# Interface mutations in a nanobody against an ABM domain-containing protein

The starting design is a 125-residue nanobody (VHH) that cannot be placed with confidence on its target, an ABM domain-containing protein from the Terrabacteria group. All structures and outcomes described here come from computation, and none is measured.

Target sequence: MRRMIARVWRGWASAEKADDYQRHYESDVAEHLRQVPGFRGARLLRRQDGDEVTFTSVTFFASMDDVRGFAGDDPEQAVLEDGARRALTRWEDRVAHHEVAVDLLL

Starting nanobody: DVQLVESGGGLVQPGGSLRLSCAASGFTVSDYTMGWFRQAPGKEREFIGAIMRNGDRTYYADSEQGRFTISRDNSKNTLYLQMNSLRPEDTAVYYCAKNKEKGGPLPFLSYYSYWGQGTLVTVSS

Co-folded model of the target and the binder:
């Protein structure tokens, strides 16, 4: 199999809205991701940074073609739905993509 | 004014084929990501597939890959959905839609701003 692609993106929420974003991800984003061809999994990471919470989203796709099927012809542009825009105070407008060089899953 | 008109729906037996059309006016279809969606009775609209602007790439929901083909005729400003090997589960109203952005994301309803009225496809014996 070809190496998977990891799509890495960050957003920030106030402490009060952080759980709202996580719930949005667990329900709305997760539901939509399951419909995306070539989706191979996701991790949503969170860390408290003073008065705000940093979220790091790592989304796995089978190929860059599948990323483009998700994100359109500019794959580095962030894809945000209304729930994310309501819960986050700021976010990266550009998204980094990486080949998964080592894949150690238990 | 942006307008999309779907046609070509109808009654077809299982295993049959239909070709749906989406005639567009008020914009050039090749400039935008264009999608096909469907809505079965009592269900939410479901992404079927899309064609990216510039004409070279089509993208399909995993469940529909291989049975459906999206194409475009730029001279007629028209988008097509060829559906083969139809099953009763394909019964739905089929919609074409124009993305808000020229190269916008493909499978999400919230990224599409203009929709046709839909065309009904019924797959039944």
């Amino acid at each position: 199999m070809r190496r998977m692609i990891a799509r890495v993106w960050r957003g920030w929420a106030s402490a009060e809205k952080a759980d709202d974003y996580q719930r949005h991800y667990e329900s709305d984003v997760a539901e939509h991701l399951r419909q995306v061809p070539g989706f191979r999994g996701a991790r949503l990471l969170r860390r408290q940074d003073g008065d705000e919470v940093t979220f790091t989203s790592v989304t796995f796709f089978a190929s860059m073609d599948d990323v483009r099927g998700f994100a359109g012809d500019d794959p580095e542009q962030a894809v945000l739905e209304d729930g994310a825009r309501r819960a986050l105070t700021r976010w990266e407008d550009r998204v980094a993509h990486h080949e998964v060089a080592v894949d150690l899953l238990l | 004014d942006v307008q999309l008109v779907e046609s070509g729906g109808g009654l077809v037996q299982p295993g049959g084929s239909l070709r749906l059309s989406c005639a567009a006016s008020g914009f050039t279809v090749s400039d935008y990501t264009m999608g096909w969606f469907r809505q079965a009775p009592g269900k939410e609209r479901e992404f079927i597939g899309a064609i990216m602007r510039n004409g070279d790439r089509t993208y399909y929901a995993d469940s529909e890959q291989g049975r459906f083909t999206i194409s475009r005729d730029n001279s007629k400003n028209t988008l097509y959905l060829q559906m083969n090997s139809l099953r009763p589960e394909d019964t739905a109203v089929y919609y074409c839609a124009k993305n808000k952005e020229k190269g916008g994301p493909l499978p999400f309803l919230s990224y599409y701003s203009y929709w046709g009225q839909g065309t009904l496809v019924t797959v039944s014996s």

Residues are numbered sequentially along each chain, without an antibody numbering scheme. All mutations are in the binder, and each mutant is built from and compared with the current lead, initially the starting design.

## The CDR2 and CDR3 surfaces

According to the model, arginine 57 to phenylalanine with glutamate 101 to aspartate likely enhances binding. A defined pose emerges, in which CDR2 Phe57 grazes target helix residues Asp65 and Gly69, while CDR3 Asp101 makes no consistent contact. These sparse contacts do not establish which mutation is responsible. Both are carried forward in the new lead.

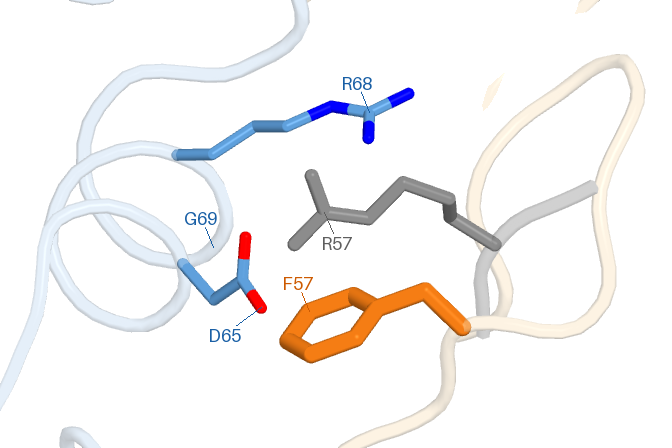
Arginine 57 to phenylalanine, with the old side chain in gray, the new one in orange, and target Asp65, Arg68 and Gly69 in blue. Throughout, dashed lines are the polar contacts of just the one model drawn; the discussion ignores those that don't recur across predictions.

For serine 110 to threonine with tyrosine 111 to isoleucine, the prediction is reduced binding. In the lead's CDR3, Ser110 brushes target Glu81 and Tyr111 hydrogen bonds to the backbone of target Leu80. The mutant puts two β-branched residues beside this stretch and has no reliable pose, so the lead is kept.

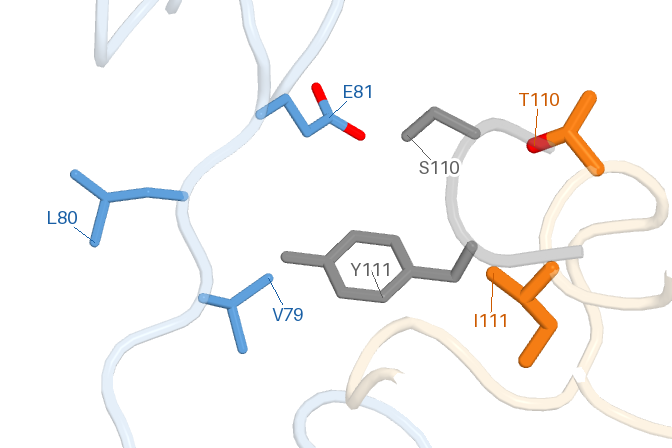
Serine 110 to threonine and tyrosine 111 to isoleucine, with target Val79, Leu80 and Glu81.

Phenylalanine 57 to methionine is predicted to weaken binding. Although the ring meets target Asp65 and Gly69 only lightly, replacing it is enough to make the pose uncertain. A rigid aromatic group may fit this helix better than a flexible chain, and the binder keeps Phe57.

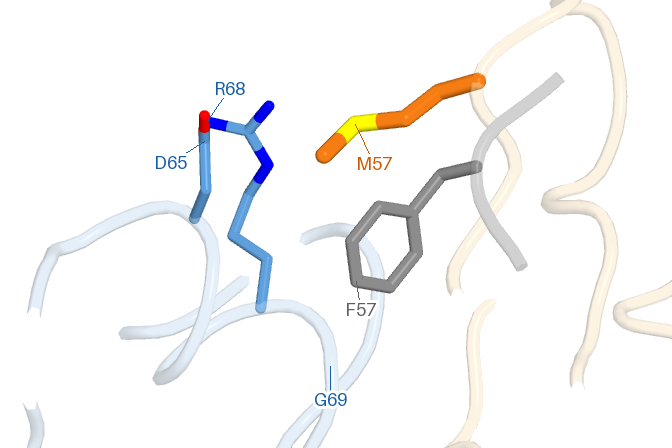
Phenylalanine 57 to methionine, beside target Asp65, Arg68 and Gly69.

With methionine 52 to glutamine and serine 110 to tyrosine, predicted binding goes down. CDR2 Met52 lies against target Arg68 and Gly72 in the current lead, and binder Ser110 skims target Glu81. The mutant cannot be positioned reliably and is dropped. Either added polarity at 52 or added bulk at 110 could contribute.

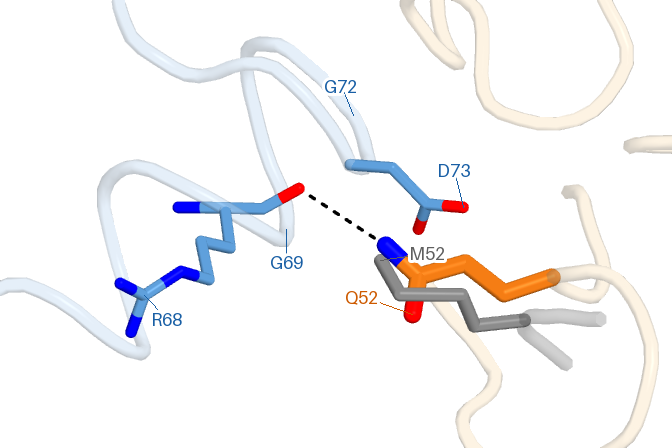
Methionine 52 to glutamine, with target Arg68, Gly69, Gly72 and Asp73.

The computed outcome of glycine 103 to tyrosine with tyrosine 111 to lysine is a less stable complex. CDR3 Gly103 originally shares a main-chain hydrogen bond with target Asp73, while Tyr111 bonds to the backbone of target Leu80. Losing glycine's flexibility might disturb the first bond, but the rejected mutant has no dependable pose to inspect.

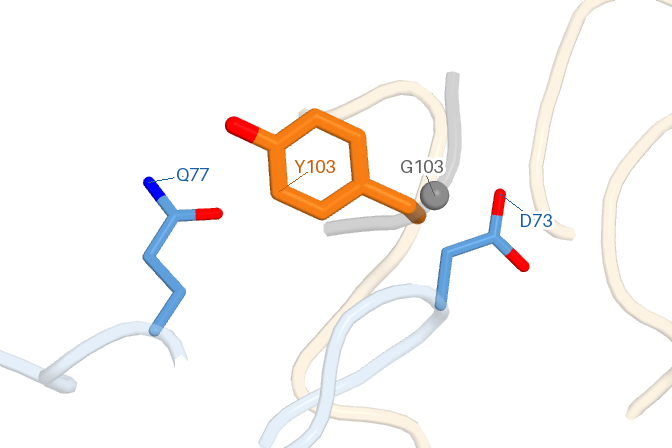
Glycine 103 to tyrosine, near target Asp73 and Gln77.

If phenylalanine 57 to leucine and glycine 103 to asparagine are introduced, the binder is expected to be a looser partner. One mutation removes the ring beside target Asp65 and Gly69, and the other restricts the backbone that bonds to target Asp73. The pose becomes uncertain, and neither is retained.

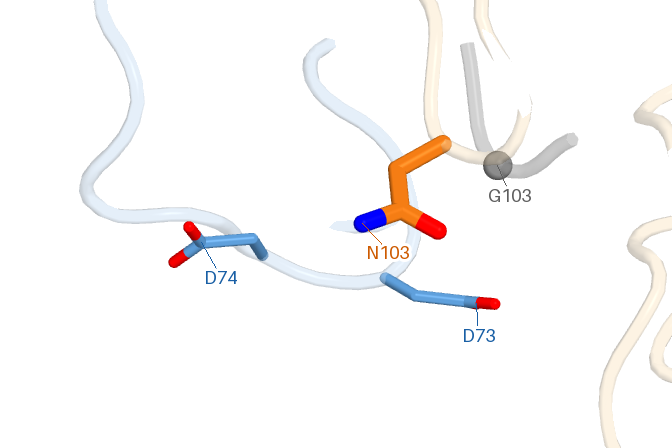
Glycine 103 to asparagine, near target Asp73 and Asp74.

The model indicates that phenylalanine 57 to leucine with proline 105 to methionine likely diminishes binding. In the current lead, binder Phe57 grazes the target helix and CDR3 Pro105 rests on target Ala71 and Val79. Proline may also help shape the loop, but the discarded mutant lacks a clear pose and does not separate the two effects.

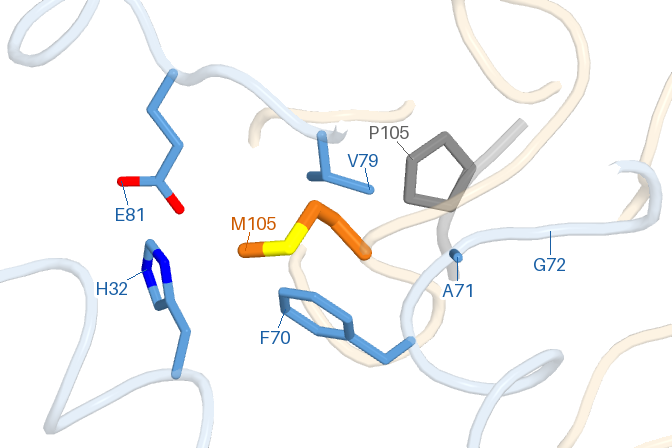
Proline 105 to methionine, among target residues including Phe70, Ala71 and Val79.

For methionine 52 to tyrosine with glycine 104 to phenylalanine, the prediction is greatly reduced binding. Binder Met52 contacts target Arg68 and Gly72, and CDR3 Gly104 just reaches target Ala71 and Gly72. Two aromatic rings may crowd this spot, where the target helix turns into a loop. No credible pose remains, and the lead stands.

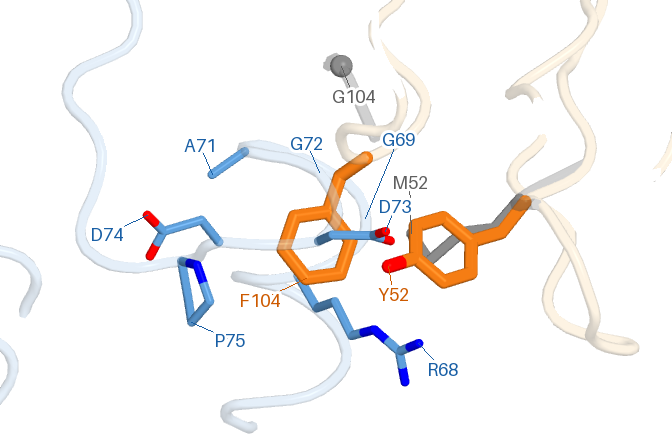
Methionine 52 to tyrosine and glycine 104 to phenylalanine, overlaid on the lead's pose with target Arg68, Ala71, Gly72 and Asp73.

Tyrosine 59 to glutamine with leucine 106 to serine weakens modelled binding. CDR2 Tyr59 covers target Pro37 and Gly69, and CDR3 Leu106 meets the same glycine. Smaller polar residues plausibly cover this nonpolar patch less well. The mutant's placement is unresolved, and it is set aside.

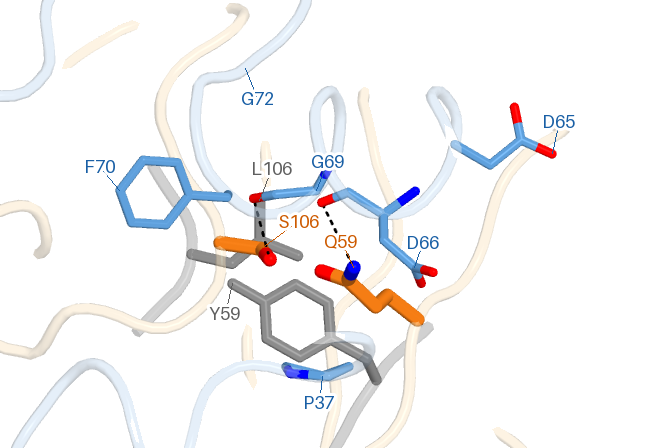
Tyrosine 59 to glutamine and leucine 106 to serine, with target Pro37, Asp66, Gly69 and Gly72.

With methionine 52 to glutamate and tyrosine 59 to glutamine, predicted binding falls sharply. Polar groups replace the side chains lying against target Arg68 and Gly72 and against target Pro37 and Gly69, respectively. The new carboxylate might also repel target Asp73, although no trustworthy pose is available to check this. The current lead is unchanged.

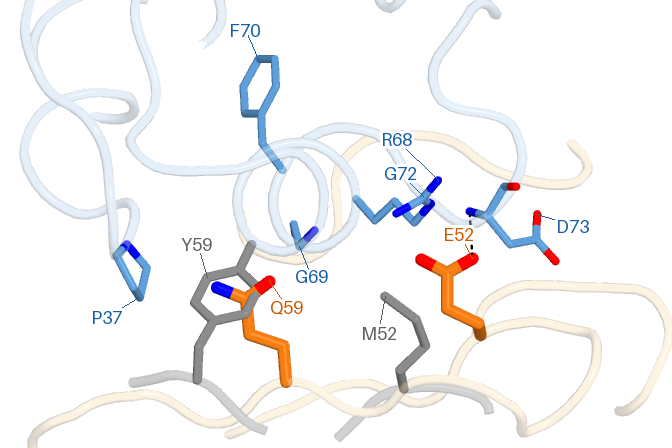
Methionine 52 to glutamate and tyrosine 59 to glutamine, with target Pro37, Arg68, Gly69 and Asp73.

## Around target Glu81, Arg68 and Asp73

Tyrosine 111 to phenylalanine leaves the computed stability of the complex about unchanged. The hydrogen bond to the backbone of target Leu80 gives way to packing against target Val79 and Glu81. The hydroxyl therefore seems dispensable in this lead, perhaps because the ring's new contacts compensate. Tyrosine is retained.

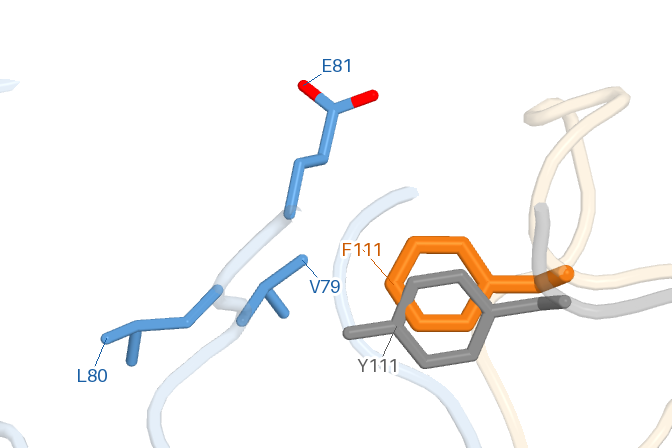
Tyrosine 111 to phenylalanine, beside target Val79, Leu80 and Glu81.

If methionine 52 to asparagine is introduced, the binder is expected to be a much tighter partner. Packing against target Arg68 and Gly72 gives way to glancing contact with Arg68 and Asp73. Elsewhere, binder Asp56 gains a salt bridge to target Arg68, and binder Tyr111 a hydrogen bond to target Glu81. The short, neutral side chain may let the wider interface settle. This mutant becomes the current lead.

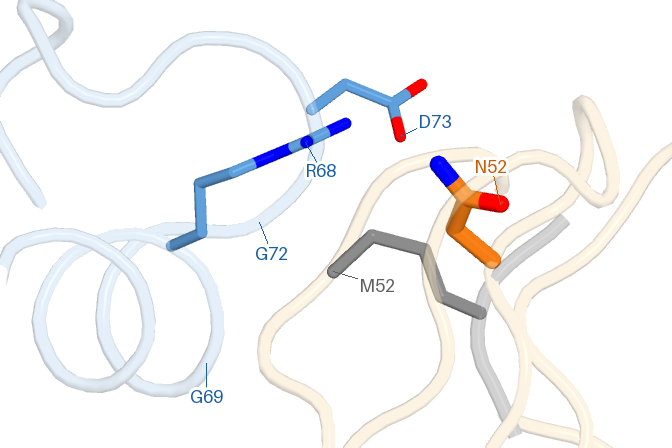
Methionine 52 to asparagine, with target Arg68, Gly69, Gly72 and Asp73.

According to the model, asparagine 52 to aspartate likely diminishes binding. Where the amide lightly touches target Arg68 and Asp73, the carboxylate forms a salt bridge with the first but brings a like charge near the second. Because size hardly changes, repulsion probably outweighs the new attraction. The binder keeps Asn52.

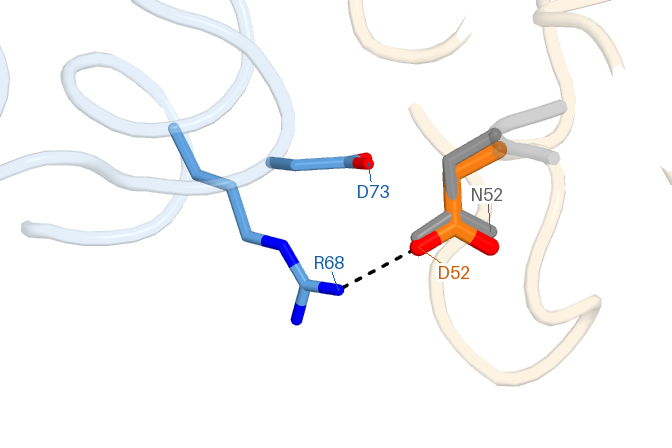
Asparagine 52 to aspartate, with target Arg68 and Asp73.

## The target helices and their adjoining loops

For tyrosine 59 to glutamine with glycine 103 to arginine, the prediction is much weaker binding. Binder Tyr59 now lies against target Pro37, Asp66 and Gly69 and hydrogen bonds to Asp66, while binder Gly103 keeps its main-chain bond to target Asp73. Altering both sites leaves no well-defined pose, and the mutant is dropped.

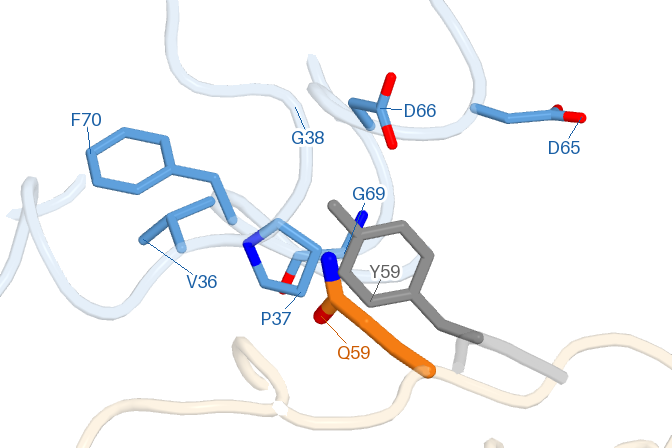
Tyrosine 59 to glutamine, among target residues including Pro37, Asp66 and Gly69.

Tyrosine 59 to valine is predicted to weaken binding greatly. Valine has no hydroxyl for target Asp66 and is probably too short to span target Pro37 and Gly69. This single mutation leaves the pose unresolved, showing that the current lead depends on Tyr59, which it retains.

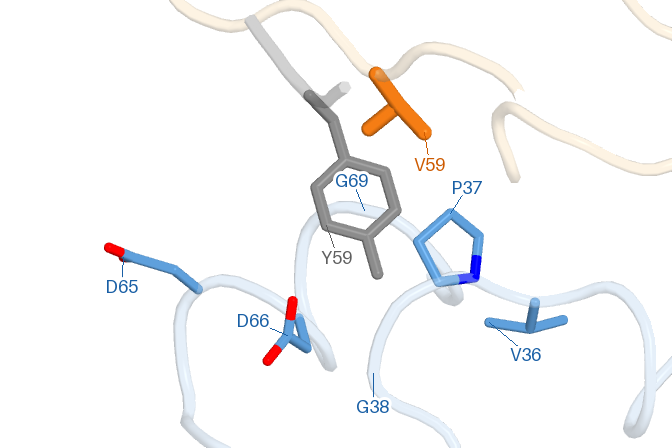
Tyrosine 59 to valine, with target Pro37, Asp65, Asp66 and Gly69.

With proline 107 to valine and serine 110 to aspartate, predicted binding goes up. CDR3 Val107 keeps proline's contacts with target Gln35 and Gly69, although it and binder Phe108 both lose target Val36. Binder Asp110 preserves serine's hydrogen bond to target His32 and adds packing against it. Binder Asn52 gains a hydrogen bond to target Asp73, and binder Pro105 gains contact with target Val79. The loops appear to reseat, though neither mutation can be credited alone. Both enter the current lead.

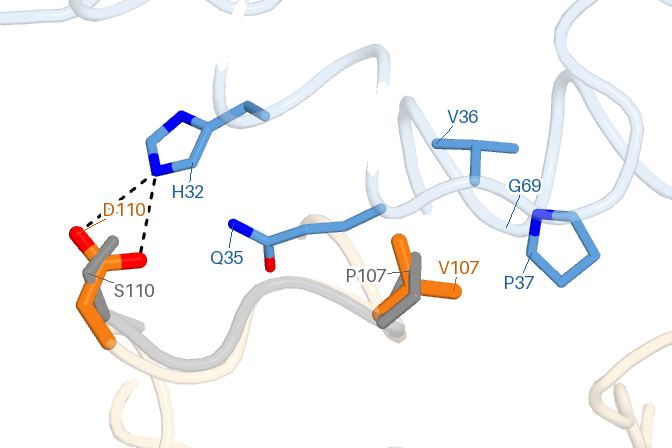
Proline 107 to valine and serine 110 to aspartate, with target His32, Gln35, Val36 and Gly69.

The computed outcome of phenylalanine 57 to tyrosine with glycine 104 to tyrosine is a strongly destabilized complex. Binder Tyr57 still meets target Arg68 and trades packing against target Asp65 for hydrogen bonding. Binder Tyr104 rests on target Ala71 and Val79, whereas glycine only skims Ala71 and Gly72. However, target Asp73 loses its salt bridge to binder Arg53 and its main-chain bond to binder Gly103, and binder Pro105 leaves target Val79. These losses apparently dominate, and the lead stands.

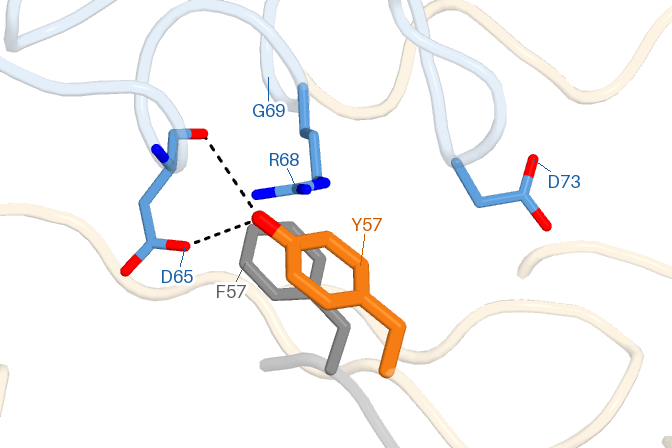
Phenylalanine 57 to tyrosine, with target Asp65, Arg68, Gly69 and Asp73.

If tyrosine 59 to leucine and tyrosine 111 to lysine are introduced, the binder is expected to be a far looser partner. Binder Leu59 only grazes the patch that tyrosine covers and cannot hydrogen bond to target Asp66. Binder Lys111 replaces a hydrogen bond to target Glu81 with a salt bridge but gives up target His32. Although binder Phe108 gains target Gln35 and Val36, binder Asn52, Pro105 and Leu109 lose their respective interactions with target Asp73, Val79 and Gln35. The mutant is discarded.

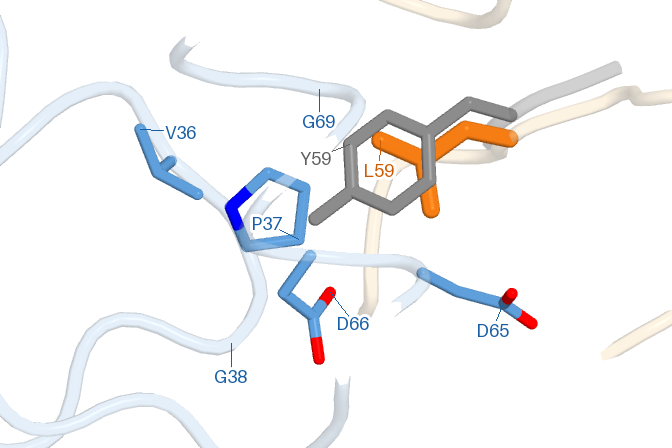
Tyrosine 59 to leucine, with target Pro37, Asp65, Asp66 and Gly69.

The model indicates that leucine 106 to threonine with aspartate 110 to leucine likely diminishes binding severely. Binder Leu106 covers target Gly69 and Gly72 and shares a main-chain hydrogen bond with Gly69. Threonine offers less nonpolar surface there, and a leucine side chain at 110 cannot hydrogen bond to target His32. The mutant has no reliable placement and is not adopted.

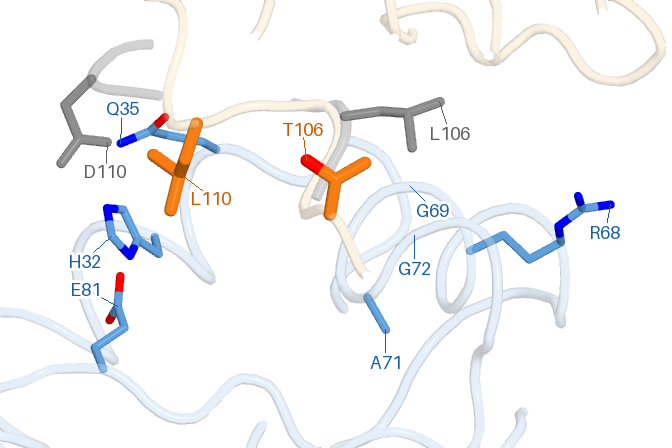
Leucine 106 to threonine and aspartate 110 to leucine, overlaid on the lead's pose with target His32, Gln35, Gly69 and Gly72.

## The whole interface

The best design combines methionine 52 to asparagine, arginine 57 to phenylalanine, glutamate 101 to aspartate, proline 107 to valine and serine 110 to aspartate. Its interface is confidently modelled, and its predicted binding far exceeds that of the starting design.

Final nanobody: DVQLVESGGGLVQPGGSLRLSCAASGFTVSDYTMGWFRQAPGKEREFIGAINRNGDFTYYADSEQGRFTISRDNSKNTLYLQMNSLRPEDTAVYYCAKNKDKGGPLVFLDYYSYWGQGTLVTVSS

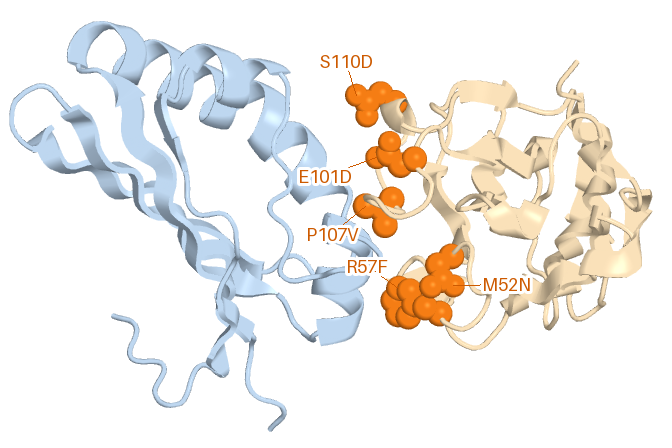
The final complex, with the target in pale blue, the binder in pale orange, and side chains that differ from the start as orange spheres.

The predictions favor a binder that covers the target helix around Gly69 and makes polar contacts on either side. In CDR2, they favor tyrosine at 59 to span target Pro37 and Gly69 and bond to Asp66, phenylalanine at 57 against target Asp65 and Arg68, and a short, neutral amide at 52, which joins binder Arg53 in engaging target Asp73.

In CDR3, where the evidence comes mostly from paired mutations, they favor glycines at 103 and 104 beside the target's Asp73 loop, followed by nonpolar Pro105, Leu106, Val107 and Phe108. The binder's Leu109 backbone bonds to target Gln35, aspartate at 110 suits target His32, and an aromatic ring at 111 suits the surface by target Glu81.

The predictions disfavor smaller side chains at binder position 59, negative charge at 52, and combinations that replace the CDR3 glycines or Leu106. They also disfavor new salt bridges or hydrogen bonds that come at the cost of established contacts, especially those with target Asp73.